The starting design is an 89-residue helical minibinder set against a DUF4279 domain-containing protein from Oxalobacteraceae.

Target sequence: MSHVRASLKRKLSRLHKRQERVSTEKLVRHTSPFFEYDASFRIFGAGKFHDEMNAVTGLVPTKLGLAGEPRFPRSTLLHKQDVWTLSSPLGYHVPLDDHVDWLLETLTPHADFLTGVIAQAGSADLCLGCLSEVPYPMIATGKSTTELIKRFDLELMFNFTCV

Starting binder: MKTWSELSELRKKLVIKVLRKPFEKRYGLSDEEFDELKEEDPEEMDELFAEMFDEHPDELNEILDAHFKGGLSEEDLVEMVEEVIEASE

A model of the two together, with the target as the first chain:
Amino acid sequence: MSHVRASLKRKLSRLHKRQERVSTEKLVRHTSPFFEYDASFRIFGAGKFHDEMNAVTGLVPTKLGLAGEPRFPRSTLLHKQDVWTLSSPLGYHVPLDDHVDWLLETLTPHADFLTGVIAQAGSADLCLGCLSEVPYPMIATGKSTTELIKRFDLELMFNFTCV
Amino acid sequence: MKTWSELSELRKKLVIKVLRKPFEKRYGLSDEEFDELKEEDPEEMDELFAEMFDEHPDELNEILDAHFKGGLSEEDLVEMVEEVIEASE
């Protein structure tokens, strides 16, 4: 029994080392990349307008923050700027362009008002998020991204995380 | 917010990456012992991560969301996670 157990342990150790190398290559080559996507429209420096923005648009922002407030309870990390964020409510598994399409459709009725706020308060961006199982993620953007950026004069931010 | 078991596989992989050092500190593991646990007993590792994550699910979920929605730097993400975990000890 101990002889068989020791032999099996050596065999499993060799398989483990071989699988480790092959599994890494297979993950890059054979598993289709699993991607999770998000898209967020963000206005910075508009804290004094946040109540008016909510009331006029009827939108419920996904996140609100004021400069100098803790990012989390009991955190020493503070918000550096006022922020008003509207994020796509779609599941992370849907294509990135669907998230952006939702933002464009939702924000377009309020474009005159929101661009006025941005002009007075500071800046705005479109933040595109990707969580990737592969070390070389690829993000492609479509016409809705271009239209949204042009309509609101947005900066574009990408946030890539590879796991 | 979401508990550990409600996270996607990709989200779990992200949390494992971000929480690895706090996890090793909590359970007294070296990097090598963590890698051994991951390979030899992934179910035990999953249960221990569930225990650690579910002590602060609201805070940790909000930090993860802030990373994707607000573009937190990796340094800020790690620092915020460490603050949450250490505040409970």

Every structure and every effect on binding here comes from computation, with nothing measured by experiment.

The binder's first helix rests Leu10 and Leu14 against the target's Leu131, with salt bridges to the target's Glu36 and Glu133 alongside. Its fourth helix meets the target's strands and, with the fifth, engages a target loop bearing Arg71, Phe72 and Leu77. Each round makes substitutions in the incumbent, the best binder so far.

With Lys25 to Ser, Phe68 to Met and Asp76 to Glu, is the variant better described as a stronger binder or a weaker one? Stronger, by prediction. Flexible Met68 keeps the ring's contacts with the target's Cys130 and Leu131 and adds Tyr37 and Gly129. The longer Glu76 forms salt bridges with the target's Arg71 and Lys80, where Asp only brushed Leu77, and Ser25 grazes the target's Arg5. The credit cannot be divided, and all three carry forward.

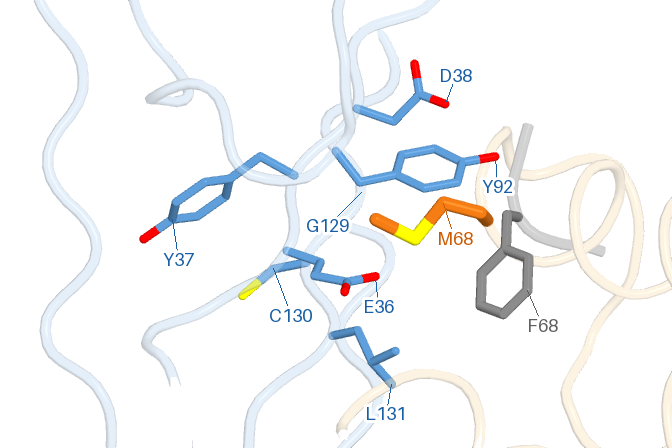
Phe68 to Met, with the old side chain gray, the new one orange and target residues blue, including Tyr37, Gly129, Cys130 and Leu131. In every panel, a dashed line is a polar contact in that particular model; the text follows the consensus of the predictions, so the two can differ.

Does binding survive Lys69 to Gln intact? Yes, predicted binding is about the same, and the incumbent stays. Gln69 still touches the target's Ser87 but gives up Thr62 and the salt bridge to Asp38, suggesting that this charge pair is dispensable here.

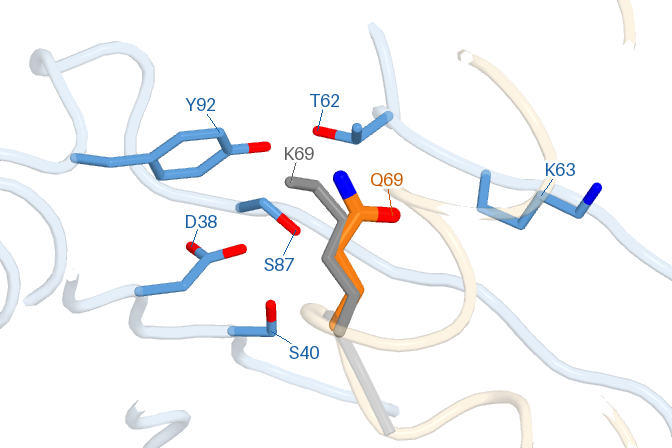
Lys69 to Gln, near the target's Asp38, Thr62 and Ser87.

Would Glu62 to Arg, Asp65 to Thr and Leu72 to Arg make binding weaker or stronger? Far weaker is the prediction, so all are dropped. In the incumbent, Glu62 and Leu72 lean on the target's Phe72, and Asp65 hydrogen-bonds to the target's Tyr92. New positive charges near the target's Arg71 might be repelled, but the variant cannot be placed reliably enough to tell.

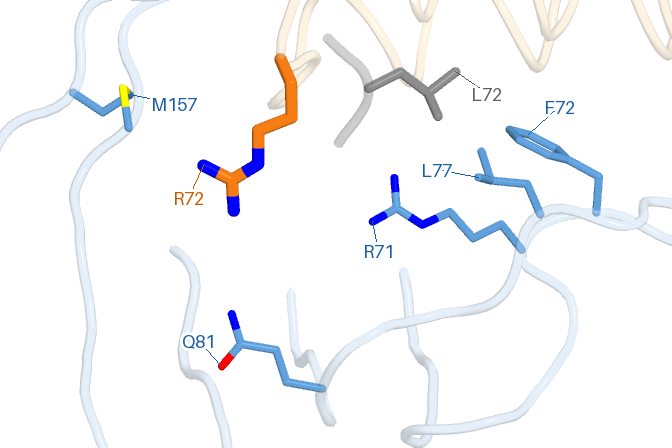
Leu72 to Arg, laid onto the earlier design's pose beside the target's Arg71, Phe72 and Leu77.

What would you estimate for Lys13 to Arg: does it improve, impair or maintain binding? It is expected to maintain it, and Lys stays. Both side chains form a salt bridge with the target's Glu133 and touch its Val163, so either long, positive residue seems to serve.

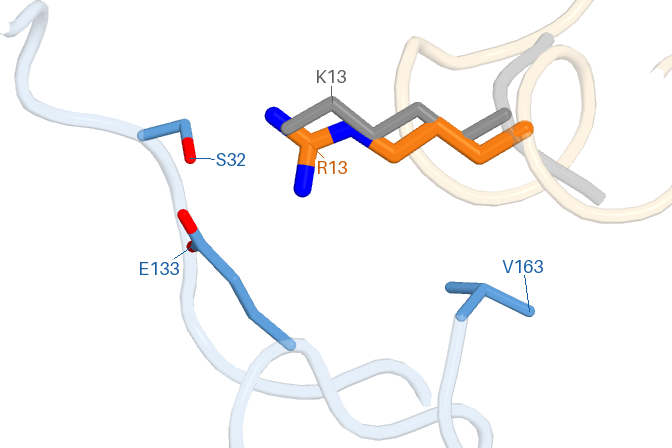
Lys13 to Arg, with the target's Ser32, Glu133 and Val163.

Does Ile63 to Leu render the binder less effective? No, it is predicted to bind far better and becomes the incumbent. Both isomers sit in the fourth helix against the target's Phe72. Leucine branches farther from the backbone and generally suits a helix better, so it may fit the ring more comfortably. The contacts alone do not explain the gain: none is added, and some elsewhere disappear.

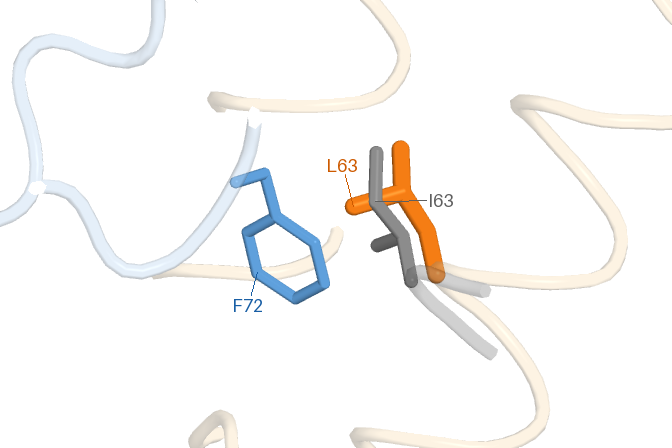
Ile63 to Leu, beside the target's Phe72.

Which better describes a variant with Tyr27 to Gln and Asp41 to Gln, stronger or weaker? Neither; its modelled binding is about equivalent, and the incumbent holds. Tyr27 touched the target's Val4, and Asp41 formed a salt bridge with the target's Lys11. Neither glutamine finds a lasting partner, so those contacts with the target's helix appear to contribute little.

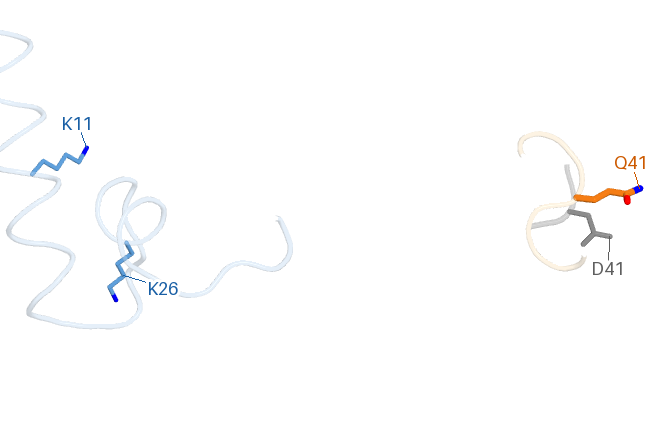
Asp41 to Gln, with the target's Lys11 and Lys26.

Does binding come through Glu40 to Tyr and His67 to Asn intact? Yes, and it is predicted to improve, so both are kept. In the second helix, Tyr40 retains contact with the target's Leu15 and adds a hydrogen bond to its Arg18, while the binder's nearby Glu36 and Leu37 settle against the target's Leu15 and Leu12. Asn67 preserves histidine's hydrogen bonds to the target's Asn159 and Thr161. A closer fit along the target's helix may be responsible, though neither substitution is tested alone.

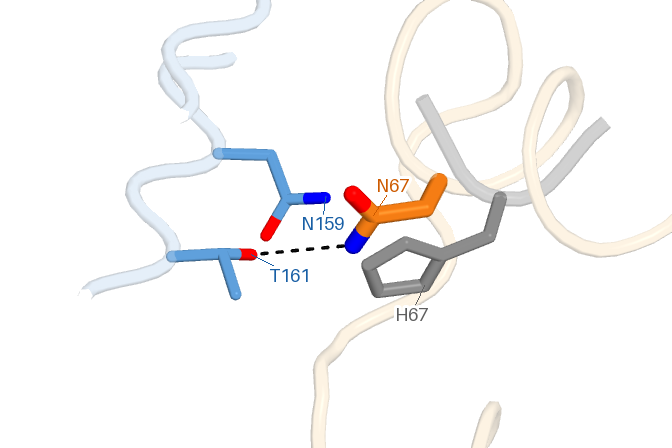
His67 to Asn, with the target's Asn159 and Thr161.

Would a variant with Lys13 to Glu, Tyr27 to Leu and Asn67 to Lys bind more weakly or more strongly? Probably neither; it is computed to be roughly equal and is set aside. Glu13 turns the salt bridge with the target's Glu133 into a meeting of like charges. Leu27 keeps the target's Val4 and Leu8, while Lys67 adds a hydrogen bond to the target's Asn159. Losses and gains may cancel, or each may be small.

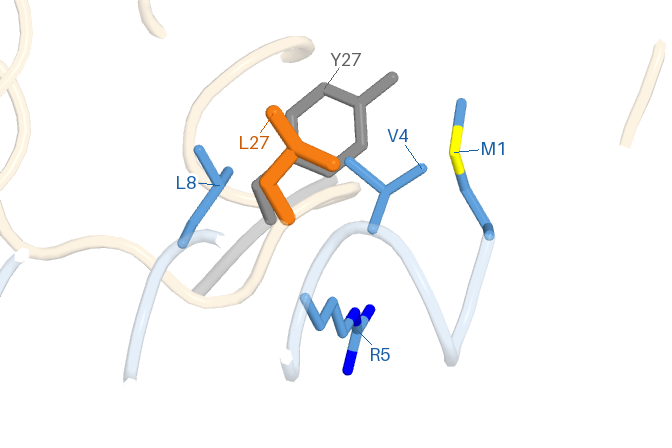
Tyr27 to Leu, near the target's Val4, Arg5 and Leu8.

Would you expect Lys69 to Gln with Met80 to Glu to improve, impair or maintain binding? Predicted binding improves, and both join the incumbent. Gln69 trades the salt bridge with the target's Asp38 for hydrogen bonds to that residue and Tyr92. In the fifth helix, Glu80 touches the target's Leu77 as Met did, and also meets its Phe72 and hydrogen-bonds to its Ser75. Gln69 alone made little difference earlier, which hints at Glu80, but the surrounding design has changed since that round.

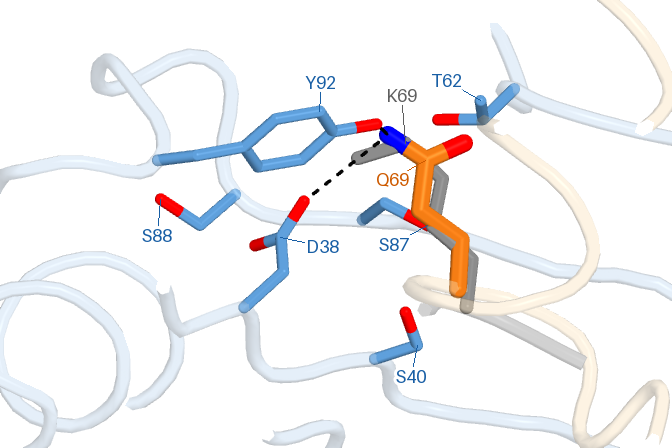
Lys69 to Gln, among the target's Asp38, Ser40, Ser87 and Tyr92.

Does Tyr27 to Phe make the binder less effective? No, it is modelled as about equally effective, and Tyr remains. The ring still lies against the target's Leu8 and now reaches its Val4, so the hydroxyl seems unimportant.

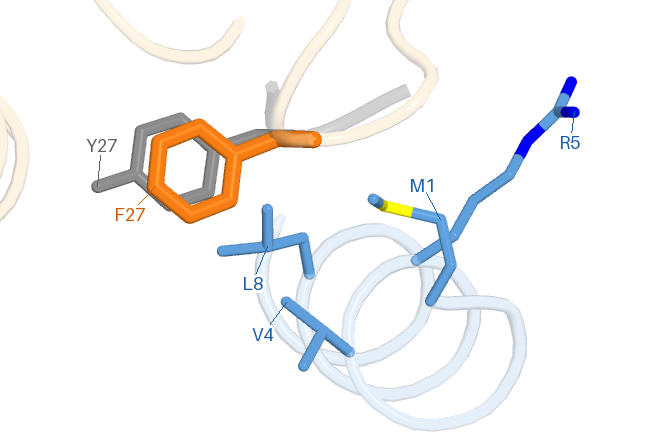
Tyr27 to Phe, near the target's Val4, Arg5 and Leu8.

Do Gln69 to Asp and Leu72 to Glu give a stronger binder or a weaker one? A much weaker one in the prediction, and neither is kept. Asp69 loses glutamine's whole network with the target's Asp38, Ser40, Ser87 and Tyr92, plausibly because it is shorter and repelled by Asp38. In the binder's loop, Glu72 gains a salt bridge to the target's Arg71 and touches its Leu77, but leaves its Phe72 and Asn159. Either substitution could be costly.

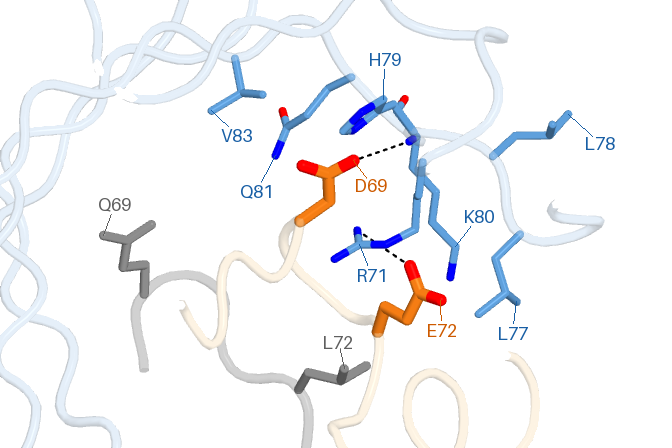
Gln69 to Asp and Leu72 to Glu, with the old binder laid onto the new pose near the target's Arg71, Leu77 and Lys80.

Does binding survive Leu10 to Glu together with Gln69 to Asp? No, it is predicted to weaken sharply, and the incumbent stands. Leu10 nestled among the target's Phe35, Glu36, Leu131 and Glu133; Glu10 brings a negative charge close to that same Glu36. Asp69 again loses glutamine's network, though it now pairs with the target's Lys63. Both substitutions put acids at positions that faced acids, a plausible cause that cannot be pinned on either alone.

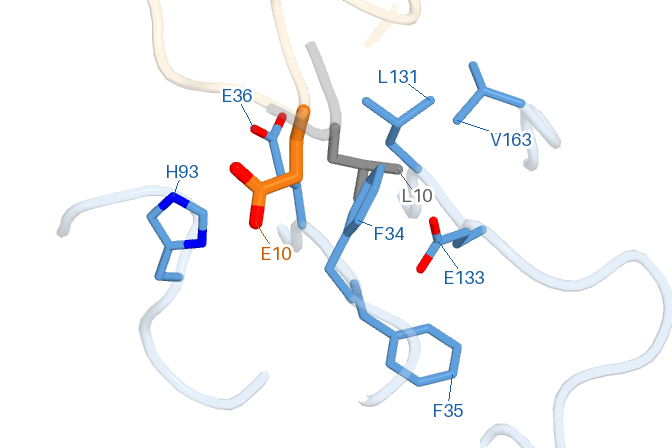
Leu10 to Glu, among the target's Phe34, Phe35, Glu36, Leu131 and Glu133.

Would Tyr27 to Phe, Gly28 to Phe and Leu63 to Glu leave binding weaker or stronger? Much weaker, as computed, so they are discarded. With no dependable placement for the variant, only the old contacts can guide us. Phe27 alone was tolerated, which shifts suspicion to the others. Gly28, whose backbone hydrogen-bonds to the target's Lys9, sits in a loop that may not accept bulk, and Glu63 puts a charge where leucine met the target's Phe72.

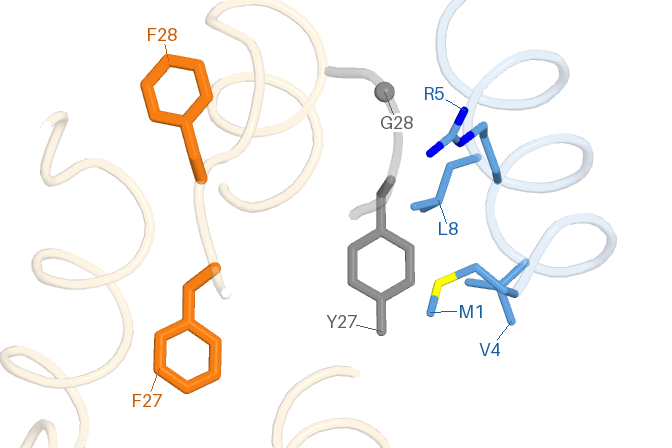
Tyr27 to Phe and Gly28 to Phe, laid onto the earlier design's pose by the target's Val4, Arg5 and Leu8.

What is your estimate for Leu29 to Ala: binding improved, impaired or maintained? Impaired, the prediction says, so Leu stays. This loop leucine only grazes the target's Leu12, and alanine only grazes its Leu8 and Lys9, so direct contacts explain little. Farther off, Gln69 and Glu80 lose their packing against the target's Asp38 and Phe72, respectively, suggesting that Leu29 helps seat the binder.

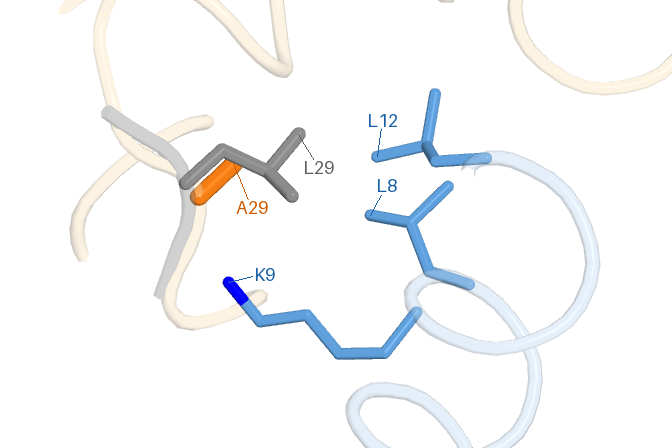
Leu29 to Ala, with the target's Leu8, Lys9 and Leu12.

Do Leu10 to Gln and Glu80 to Asp render the binder less effective? Yes, far less by prediction, and both are dropped. Gln10 gains hydrogen bonds to the target's Glu133 and Pro33 backbone but loses its Phe35. The shorter Asp80 keeps the target's Leu77 while losing its Phe72 and Ser75. New hydrogen bonds apparently fail to repay the lost contacts, though each substitution's share is unknown.

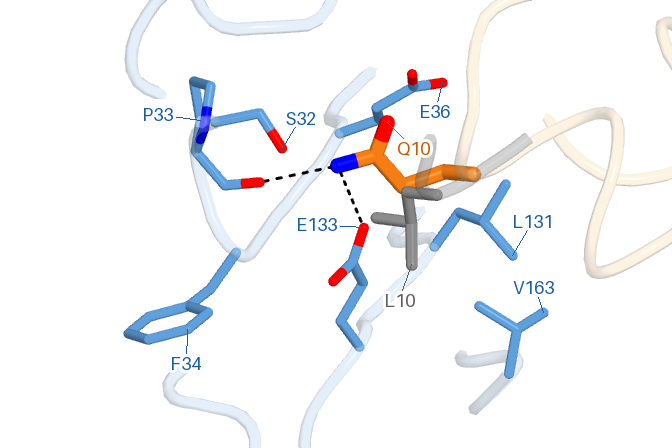
Leu10 to Gln, among the target's Pro33, Glu36, Leu131 and Glu133.

The best design overall emerges from the ninth round and is predicted to bind far better than the start, with a confidently modelled interface. It carries Lys25 to Ser, Glu40 to Tyr, Ile63 to Leu, His67 to Asn, Phe68 to Met, Lys69 to Gln, Asp76 to Glu and Met80 to Glu.

Final binder: MKTWSELSELRKKLVIKVLRKPFESRYGLSDEEFDELKEYDPEEMDELFAEMFDEHPDELNELLDANMQGGLSEEELVEEVEEVIEASE

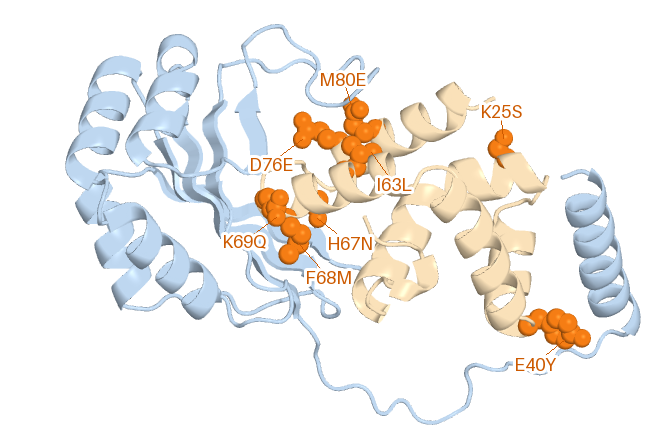
The whole final complex, with the target pale blue, the binder pale orange and side chains that differ from the start as orange spheres.

So what does this target want from a binder? The predictions favor nonpolar packing around its Phe72, from binder positions 63 and 72; leucine at 63 is the only gain traced to a single substitution. Along the target's strands they favor leucine at binder position 10, flexible methionine at 68 and neutral hydrogen-bonding side chains at 67 and 69. Near the target's loop they favor the reach of glutamate at 76 and 80, and by its helix tyrosine at 40 and leucine's bulk at 29. Most of these preferences rest on substitutions made in groups. Binder positions 13 and 27 appear tolerant.

The same predictions, again mostly from grouped substitutions, argue against polar residues at binder position 10, aspartate at 69 or 80, charges at 63 or 72 and bulk at 28, and they urge caution in replacing Glu62 or Asp65. They favor preserving a close fit over trading it for one more salt bridge or hydrogen bond.